The target is an ACT domain-containing protein from Sphingobacterium: MTSKLFNISCKSSNETLVRILLYVSKTDYNICTMSQSSTDVQDVKLITLELEIDARSIDRFIEEILQLDGVLDVAVSFGSVLHIATYQMSCNSNTFDILHRIKSHNTHIINIEADKLLIVHIASEKDIRLLYNKLDNKSLLSFCQQPIAIGRPLSWDKVI

The starting design is a 66-residue minibinder: NLPPFPDSLRNFQPLSDSEMPEILELIEREVREEFPDSGDPEEMDEVLEKARELLQLLASSSRERQ

Here is the predicted structure of the unmutated complex.
Amino acid sequence: MTSKLFNISCKSSNETLVRILLYVSKTDYNICTMSQSSTDVQDVKLITLELEIDARSIDRFIEEILQLDGVLDVAVSFGSVLHIATYQMSCNSNTFDILHRIKSHNTHIINIEADKLLIVHIASEKDIRLLYNKLDNKSLLSFCQQPIAIGRPLSWDKVI
Amino acid sequence: NLPPFPDSLRNFQPLSDSEMPEILELIEREVREEFPDSGDPEEMDEVLEKARELLQLLASSSRERQ
């Protein structure tokens, strides 16, 4: 199974998002993940889309997305994709056990409240799955995973 | 309420619960306008279903655990 990650730079508007969503919804491609992120350019956001697509269809897909109003640029990534995973853990009596389980992974503790930990893990999909299996217990309150989109500085210039 | 993900390049922006109905309404309106005559009803339903699935991906992949 082969998927490709597309990074779509676009105007921050609901109308532009809807155009992208409708176009993708009309395709037969299997959509693996989709997310959006802010950028350092005001009124520009990044939509990250992972889907299964034949290599020969990639250029047409890019061209068709680029023709949608509000889309500024589209890039495809061919390498391994990093993801960001966020765990919210209940940590009353088990804080030391949680800290032990995450110790060998590239994690960061972002927030500590009296009874909750927020843990961030940046890794490949495979490595995230390994940590998820270690943390998948009754203390896991929520889990979120998104691919990390690579921004495209040159696409900002095409807005004007 | 989770903080934005740390990212040296960008911040994750999931769709909020208040944004979801507004965007769904826009999608449904655009589908009706693209198929103003009697287009294939099954194709329209398939597009709408896929769009709802994509909106769920944009809203968050988090799982509530108890």
């Amino acid at each position: 199974m082969t998927s490709k990650l597309f990074n779509i730079s676009c105007k921050s508007s609901n109308e532009t998002l809807v155009r992208i969503l409708l176009y993708v919804s009309k395709t037969d491609y299997n959509i693996c993940t989709m997310s959006q992120s802010s950028t350092d350019v005001q009124d520009v956001k990044l939509i990250t889309l992972e889907l299964e697509i034949d290599a020969r269809s990639i250029d047409r897909f890019i061209e068709e997305i680029l023709q949608l109003d509000g889309v500024l640029d589209v890039a495809v990534s061919f390498g391994s994709v990093l993801h960001i995973a966020t765990y919210q853990m209940s940590c009353n009596s088990n804080t030391f056990d949680i800290l032990h389980r995450i110790k060998s992974h590239n994690t960061h503790i972002i927030n500590i409240e009296a009874d909750k930990l927020l843990i961030v893990h940046i890794a490949s999909e495979k490595d995230i799955r390994l940590l998820y299996n270690k943390l998948d217990n009754k203390s896991l309150l929520s889990f979120c995973q998104q691919p990390i989109a690579i921004g495209r500085p040159l696409s900002w210039d095409k807005v004007i | 309420n989770l903080p934005p993900f740390p990212d040296s390049l960008r911040n994750f922006q999931p769709l909020s619960d208040s944004e979801m109905p507004e965007i769904l309404e826009l999608i449904e309106r655009e589908v009706r306008e693209e198929f103003p005559d009697s287009g294939d009803p099954e194709e329209m339903d398939e597009v709408l279903e896929k769009a709802r699935e994509l909106l769920q991906l944009l809203a968050s992949s988090s799982r509530e655990r108890q």

The site spans a target helix, which presents V18, L21, S25 and K26, and a neighboring strand running through T33 to S38. Binder helices 2 and 3 cover the target helix, with helix 3 also reaching the strand. Binder N11 and Q13 pair with that strand's backbone, and the binder's tail extends toward target F143.

Structures and binding changes alike come from a computational model, and none is measured. Each candidate is built on the incumbent, the best design so far. Residues belong to the binder unless marked as the target's.

## Candidate 1: L26Y/K50E

L26, in helix 2, rests on target V18. K50, in helix 3, lies against target S25 and hydrogen-bonds to the backbone of target T27 and Y29. Due to L26Y/K50E, the predicted interaction is severely undermined, and the starting design stays. No reliable pose emerges. Glutamate cannot donate lysine's hydrogen bonds and tyrosine may crowd the target helix, so either could be responsible.

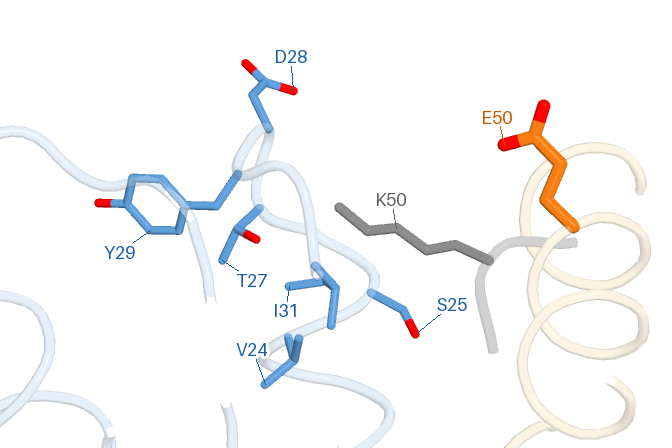
K50E overlaid on the earlier pose near target S25, T27 and Y29, with the old side chain gray, the new one orange and target residues blue. In every panel, a dashed line is a polar contact in that particular model; the description keeps to bonds found in a majority of the models.

## Candidate 2: L15E

L15, in the loop before helix 2, grazes target L17 and Q36. Following L15E, the target is expected to be bound far worse than by the incumbent, and the edit is dropped. The binder cannot be placed with confidence. Such light contacts hardly explain the loss; perhaps a charge is costly beside target L17, or leucine supports the binder's own fold.

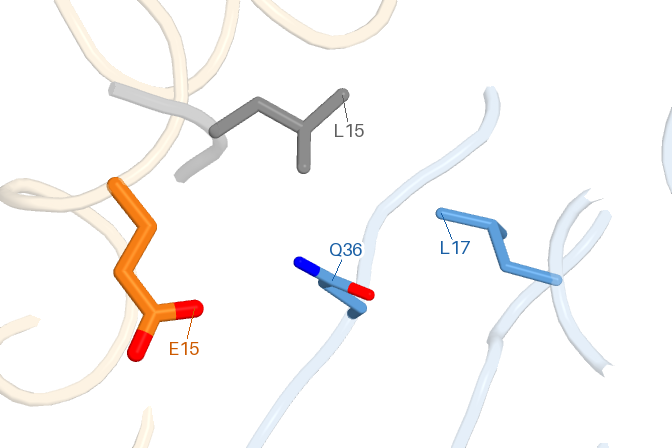
L15E overlaid on the earlier pose, beside target L17 and Q36.

## Candidate 3: N11G/F12L

N11, ending helix 1, pairs backbone to backbone with target S38, while loop residue F12 contacts target S35 and Q146. Modeling suggests that, upon N11G/F12L, the binder gains affinity. This becomes the incumbent.

G11 keeps the pairing and adds a hydrogen bond from its backbone to target S38. L12 retains only target Q146, and R63 loses a hydrogen bond to target Y132. Flexible glycine and the smaller leucine may let this segment settle against the strand, though their shares are not separated here.

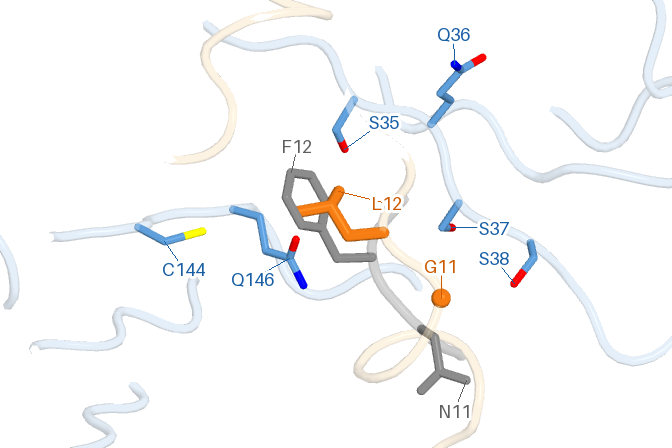
N11G/F12L beside target S35 to S38, C144 and Q146.

## Candidate 4: F5E/L15Y

F5, in helix 1, has no persistent target contact in the incumbent, and L15 brushes target Q36. Bearing F5E/L15Y, the binder is predicted to bind far less strongly, so neither edit is kept. Its pose is uncertain. A second loss on replacing L15 suggests a need for an aliphatic side chain there, although F5E may contribute.

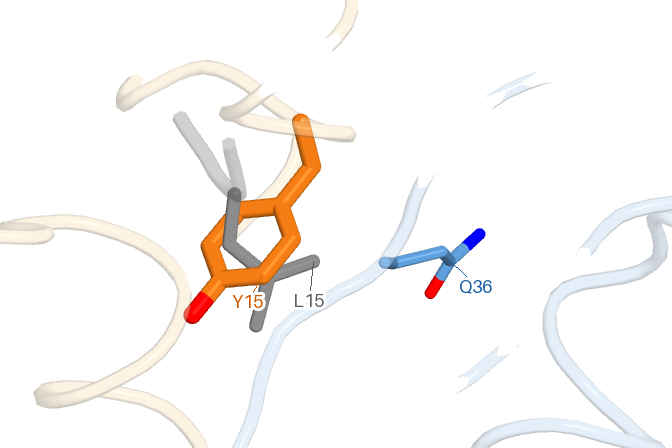
L15Y beside target Q36.

## Candidate 5: S62G

S62, in the tail, sits against target C144. Set against the incumbent, S62G outperforms it in the model and takes its place. G62 makes only glancing contact with target Q146, while E22 gains a hydrogen bond to target N14. Since local packing does not grow, the benefit may come from backbone freedom that lets the tail and helices seat together.

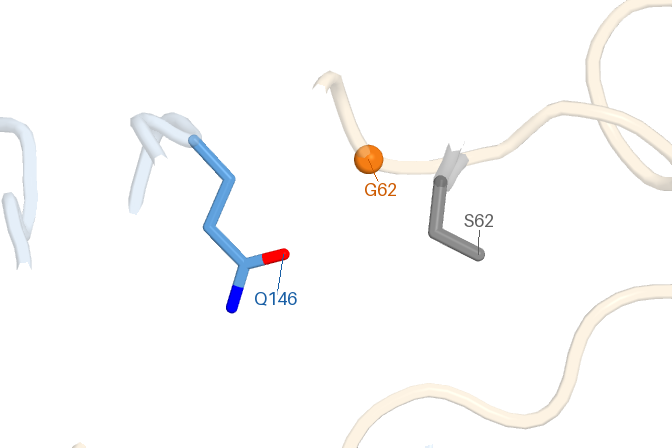
S62G near target Q146, with the old binder superposed on the new pose.

## Candidate 6: R63A

R63, also in the tail, shares a backbone hydrogen bond with target Q145. With R63A, the computed interaction is essentially undisturbed, and the incumbent stays. A63 holds no lasting contact, which suggests that neither the arginine side chain nor that bond contributes much.

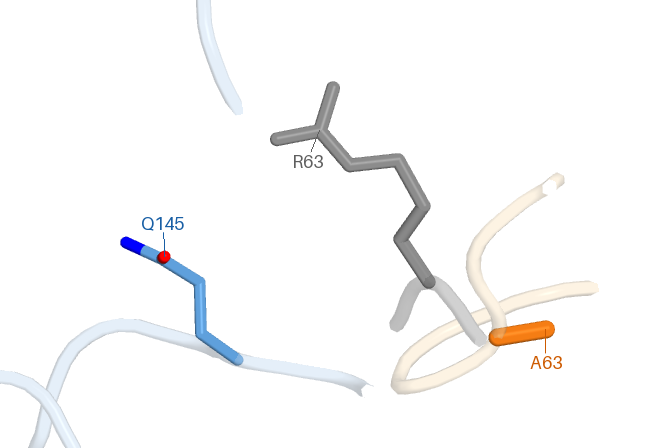
R63A beside target Q145.

## Candidate 7: L12F

L12 leans on target Q146, and this edit restores the starting phenylalanine. Following L12F, the target is predicted to be bound worse than by the incumbent, so leucine stays.

F12 regains target S35 and keeps target Q146, so touching more residues is no guarantee of improvement. The rigid ring may fit less comfortably beside the paired backbone. This reversal isolates a benefit of L12 in the current design, while leaving that of G11 open.

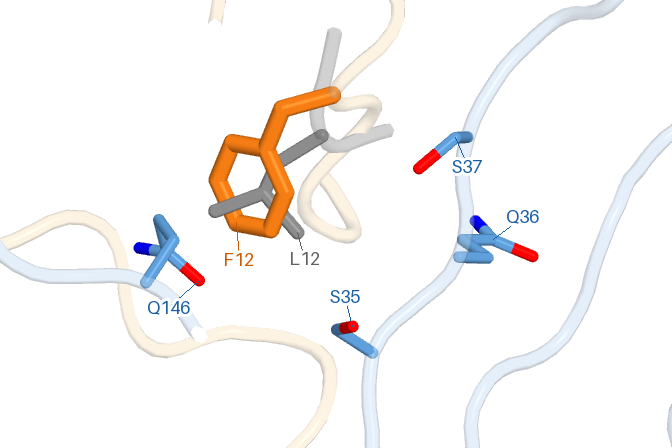
L12F among target S35, Q36, S37 and Q146.

## Candidate 8: L2N/E34W

L2, near the N terminus, has no stable target partner, and E34 in helix 2 forms a salt bridge with target K26. Modeling suggests that, upon L2N/E34W, the binder loses affinity, and the pair is discarded. N2 is likewise unengaged, while W34 lies against target L22 and K26. The ring's packing probably fails to repay the lost charge pair, but an effect of L2N cannot be excluded.

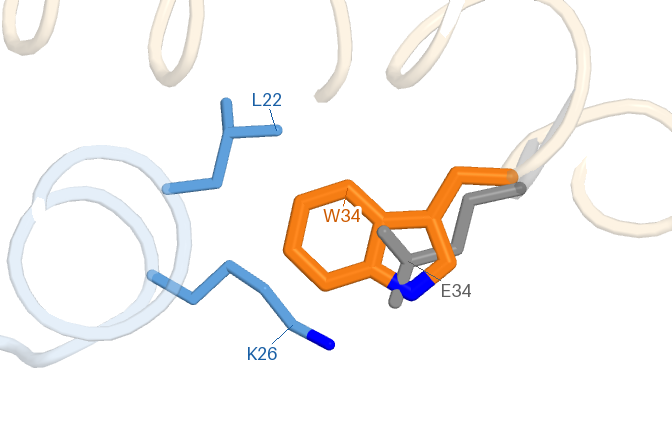
E34W near target L22 and K26, with the old binder superposed on the new pose.

## Candidate 9: E64A

E64, in the tail, skims target F143. Bearing E64A, the binder is expected to bind with about unchanged strength, and the incumbent is retained. A64 lightly meets target L141 and S142, and the bond from E22 to target N14 disappears. Neither that bond nor the charge at position 64 appears important.

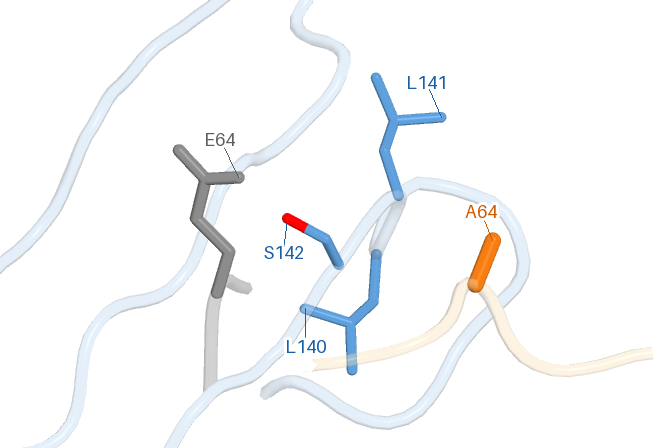
E64A near target L140, L141 and S142, with the old binder superposed on the new pose.

## Candidate 10: R10Q/E46R

Neither R10 in helix 1 nor E46 in helix 3 consistently touches the target. In predicted standing, R10Q/E46R outperforms the incumbent, and both edits carry forward.

The pose shifts. Q10 just reaches target S38 and R46 stays unengaged, while E22 loses its bond to target N14 and L58 its contact with target L17. These contacts do not explain the gain. Redistributed charge or altered helix stability is possible, and neither edit can be credited alone.

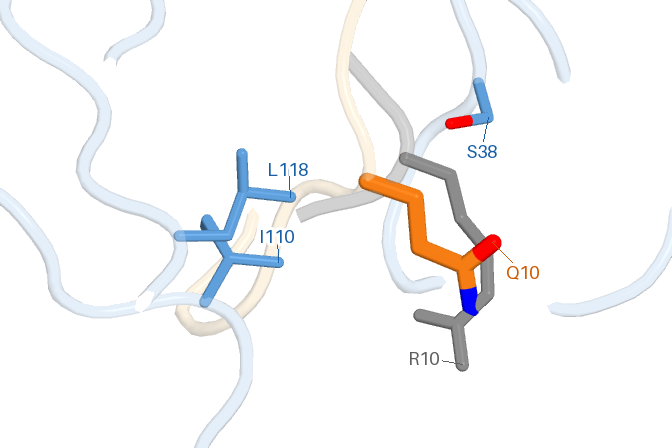
R10Q with target S38, I110 and L118, the old binder superposed on the new pose.

## Candidate 11: N1K/L57I

N1 has no regular target contact, whereas L57 in helix 3 covers target T33 and M34. Due to N1K/L57I, the modeled interaction is undermined, and the incumbent stands.

K1 remains free, and I57 keeps only target M34. Elsewhere, E30 gains target L22 and L58 regains target L17, but I27 leaves target L21 and V47 leaves target S25. Isoleucine branches close to the backbone and may seat the helix differently, making it the likelier cause, though it is not tested alone.

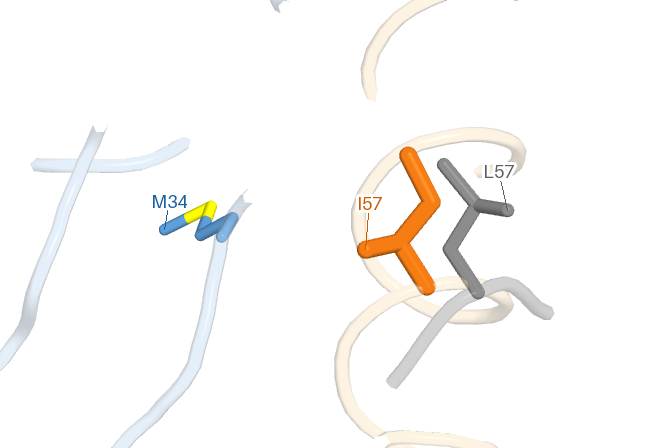
L57I beside target M34, with the old binder superposed on the new pose.

## Candidate 12: G11D/R65K

G11 hydrogen-bonds through its backbone to target S38, and tail residue R65 grazes target F143. Following G11D/R65K, the target is expected to be bound far worse than by the incumbent, and both edits are dropped.

D11 loses those bonds and only brushes target Q36, S37 and S38, while K65 finds no steady partner. Disrupted strand pairing seems a more plausible cause than the conservative tail edit, although the two are confounded.

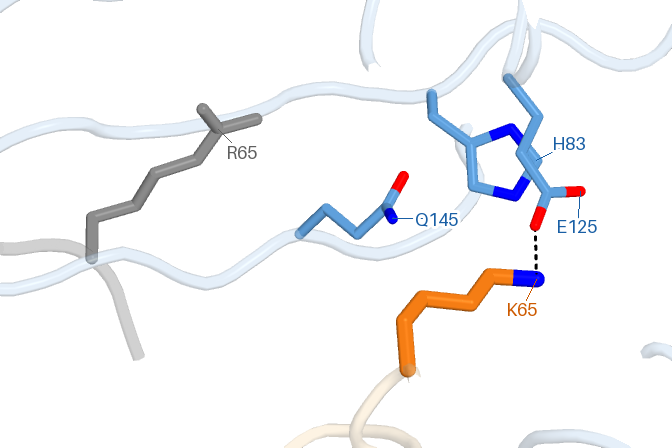
R65K with target H83, E125 and Q145, the old binder superposed on the new pose.

## Candidate 13: L15N/L54A

L15 lightly touches target L17 and Q36. L54, in helix 3, nestles among target L21, V24, I31 and M34. Modeling suggests that, upon L15N/L54A, the binder loses a great deal of affinity, so the incumbent remains.

No dependable pose is found. Alanine would leave the hydrophobic patch between target helix and strand largely unfilled. However, every replacement of L15 so far accompanies a large loss, so L54A cannot take all the blame.

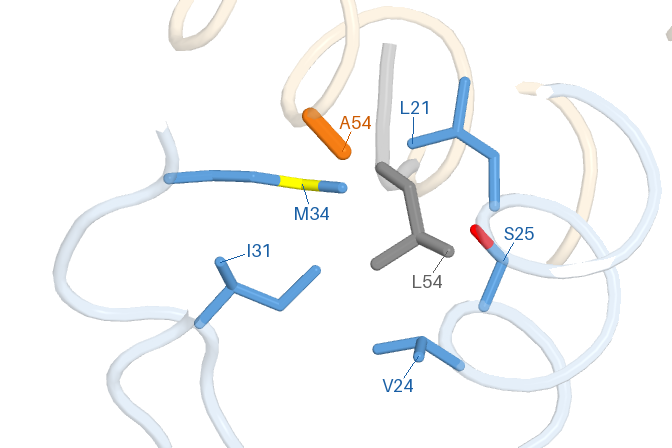
L54A among target L21, V24, S25, I31 and M34.

## Candidate 14: G11L/K50Y

G11 pairs with target S38, while K50 contacts target S25 and bonds to the backbone of target T27 and Y29. Bearing G11L/K50Y, the binder is predicted to bind much less strongly and is set aside. The model cannot settle on a pose. Leucine may restrict the backbone at position 11, and tyrosine is unlikely to reproduce the bonds of lysine's ammonium group, so both polar anchors may suffer.

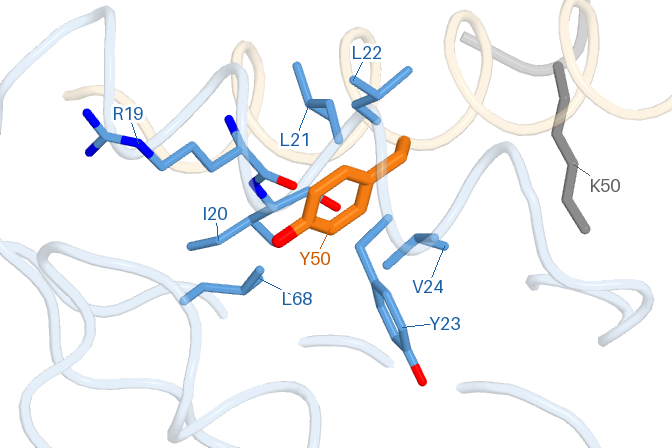
K50Y overlaid on the earlier pose, with target R19 to V24 and L68 drawn.

## Candidate 15: K50Y/R65T

K50 holds the backbone of the target loop at T27 and Y29, and R65 has only marginal contact with target F143. In the computed comparison, K50Y/R65T underperforms the incumbent by a wide margin and is not kept. Again there is no trustworthy pose. All three candidates that replace K50 fare very poorly, which points to a need for lysine, although each carries a second edit.

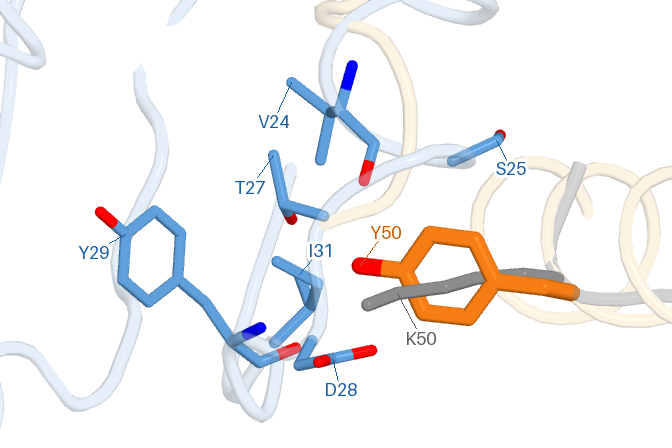
K50Y overlaid on the earlier pose, near target S25, T27, Y29 and I31.

## Candidate 16: P6I/Q13D

P6, in helix 1, rests on target D40. Loop residue Q13 makes backbone hydrogen bonds to target Q36 and lies along target S37 and S38. With P6I/Q13D, the predicted interaction is largely undisturbed, and the incumbent is unchanged.

I6 grazes target I84. D13 preserves the backbone bonds and now sits against target Q36 and S37. Position 13 may be tolerant because it works mainly through its backbone, though the edits could also offset each other.

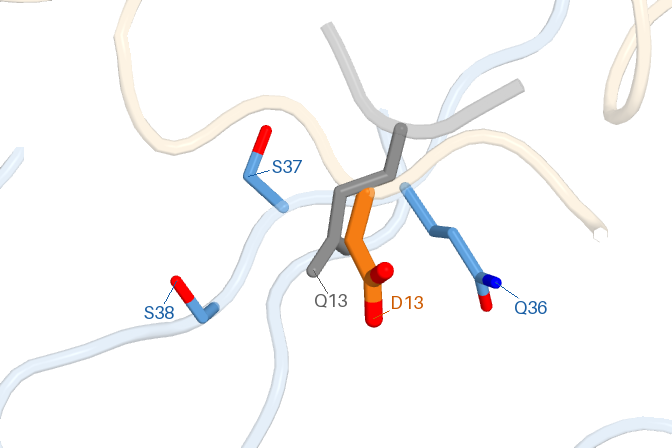
Q13D beside target Q36, S37 and S38, with the old binder superposed on the new pose.

## Candidate 17: P6I/L26M

P6 contacts target D40, and L26 contacts target V18. Following P6I/L26M, the target is predicted to be bound better than by the incumbent, and both edits are adopted.

I6 now packs against target I84, while M26 spreads across target N14, E15 and V18. Flexible, unbranched methionine may follow the helix surface better than leucine or the bulky tyrosine of candidate 1. P6I brings no net gain alongside Q13D, which hints at a role for M26, but neither edit is isolated.

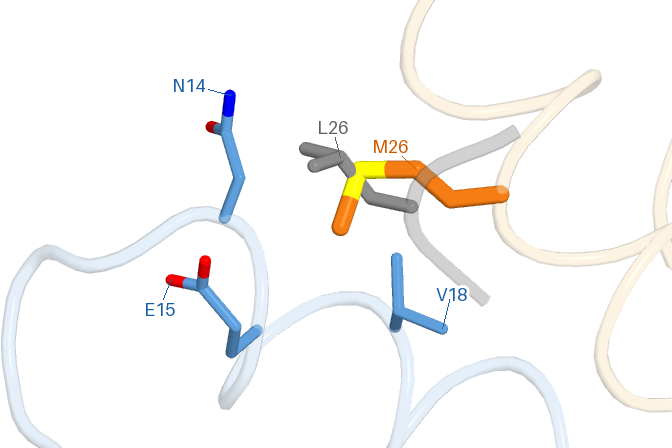
L26M against target N14, E15 and V18.

## The resulting design

Candidate 17 is the best design overall: NLPPFIDSLQGLQPLSDSEMPEILEMIEREVREEFPDSGDPEEMDRVLEKARELLQLLASSGRERQ

It carries P6I/R10Q/N11G/F12L/L26M/E46R/S62G. Its interface is confidently modeled, and its predicted binding is far better than that of the starting design.

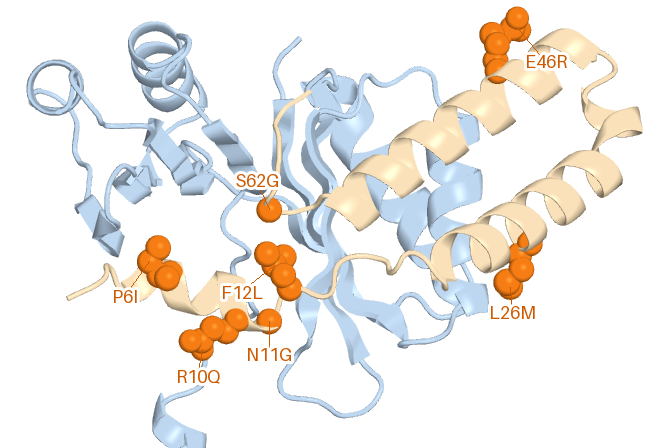
The whole final complex, with the target pale blue, the binder pale orange and side chains that differ from the start as orange spheres.

## What this target wants

The predictions favor a leucine-rich face on helix 3, with L54, L55, L57 and L58 covering the hydrophobic surface around target L21 and M34. At its edge they favor K50, donating hydrogen bonds to the target loop, and an acidic E34 opposite target K26. I23, M26 and I27 supply nonpolar packing along the target helix, and I6 meets target I84.

Along the target strand, the preferred arrangement is backbone pairing through G11 and Q13, with leucine rather than phenylalanine between them. L15 is best kept despite its sparse contacts. The tail favors glycine at 62 and tolerates alanine at 63 or 64.

Single edits argue against glutamate at 15 and phenylalanine at 12. With less certainty, paired edits argue against replacing K50, shrinking L54, placing aspartate or leucine at 11, using isoleucine at 57, or trading the E34 salt bridge for aromatic bulk.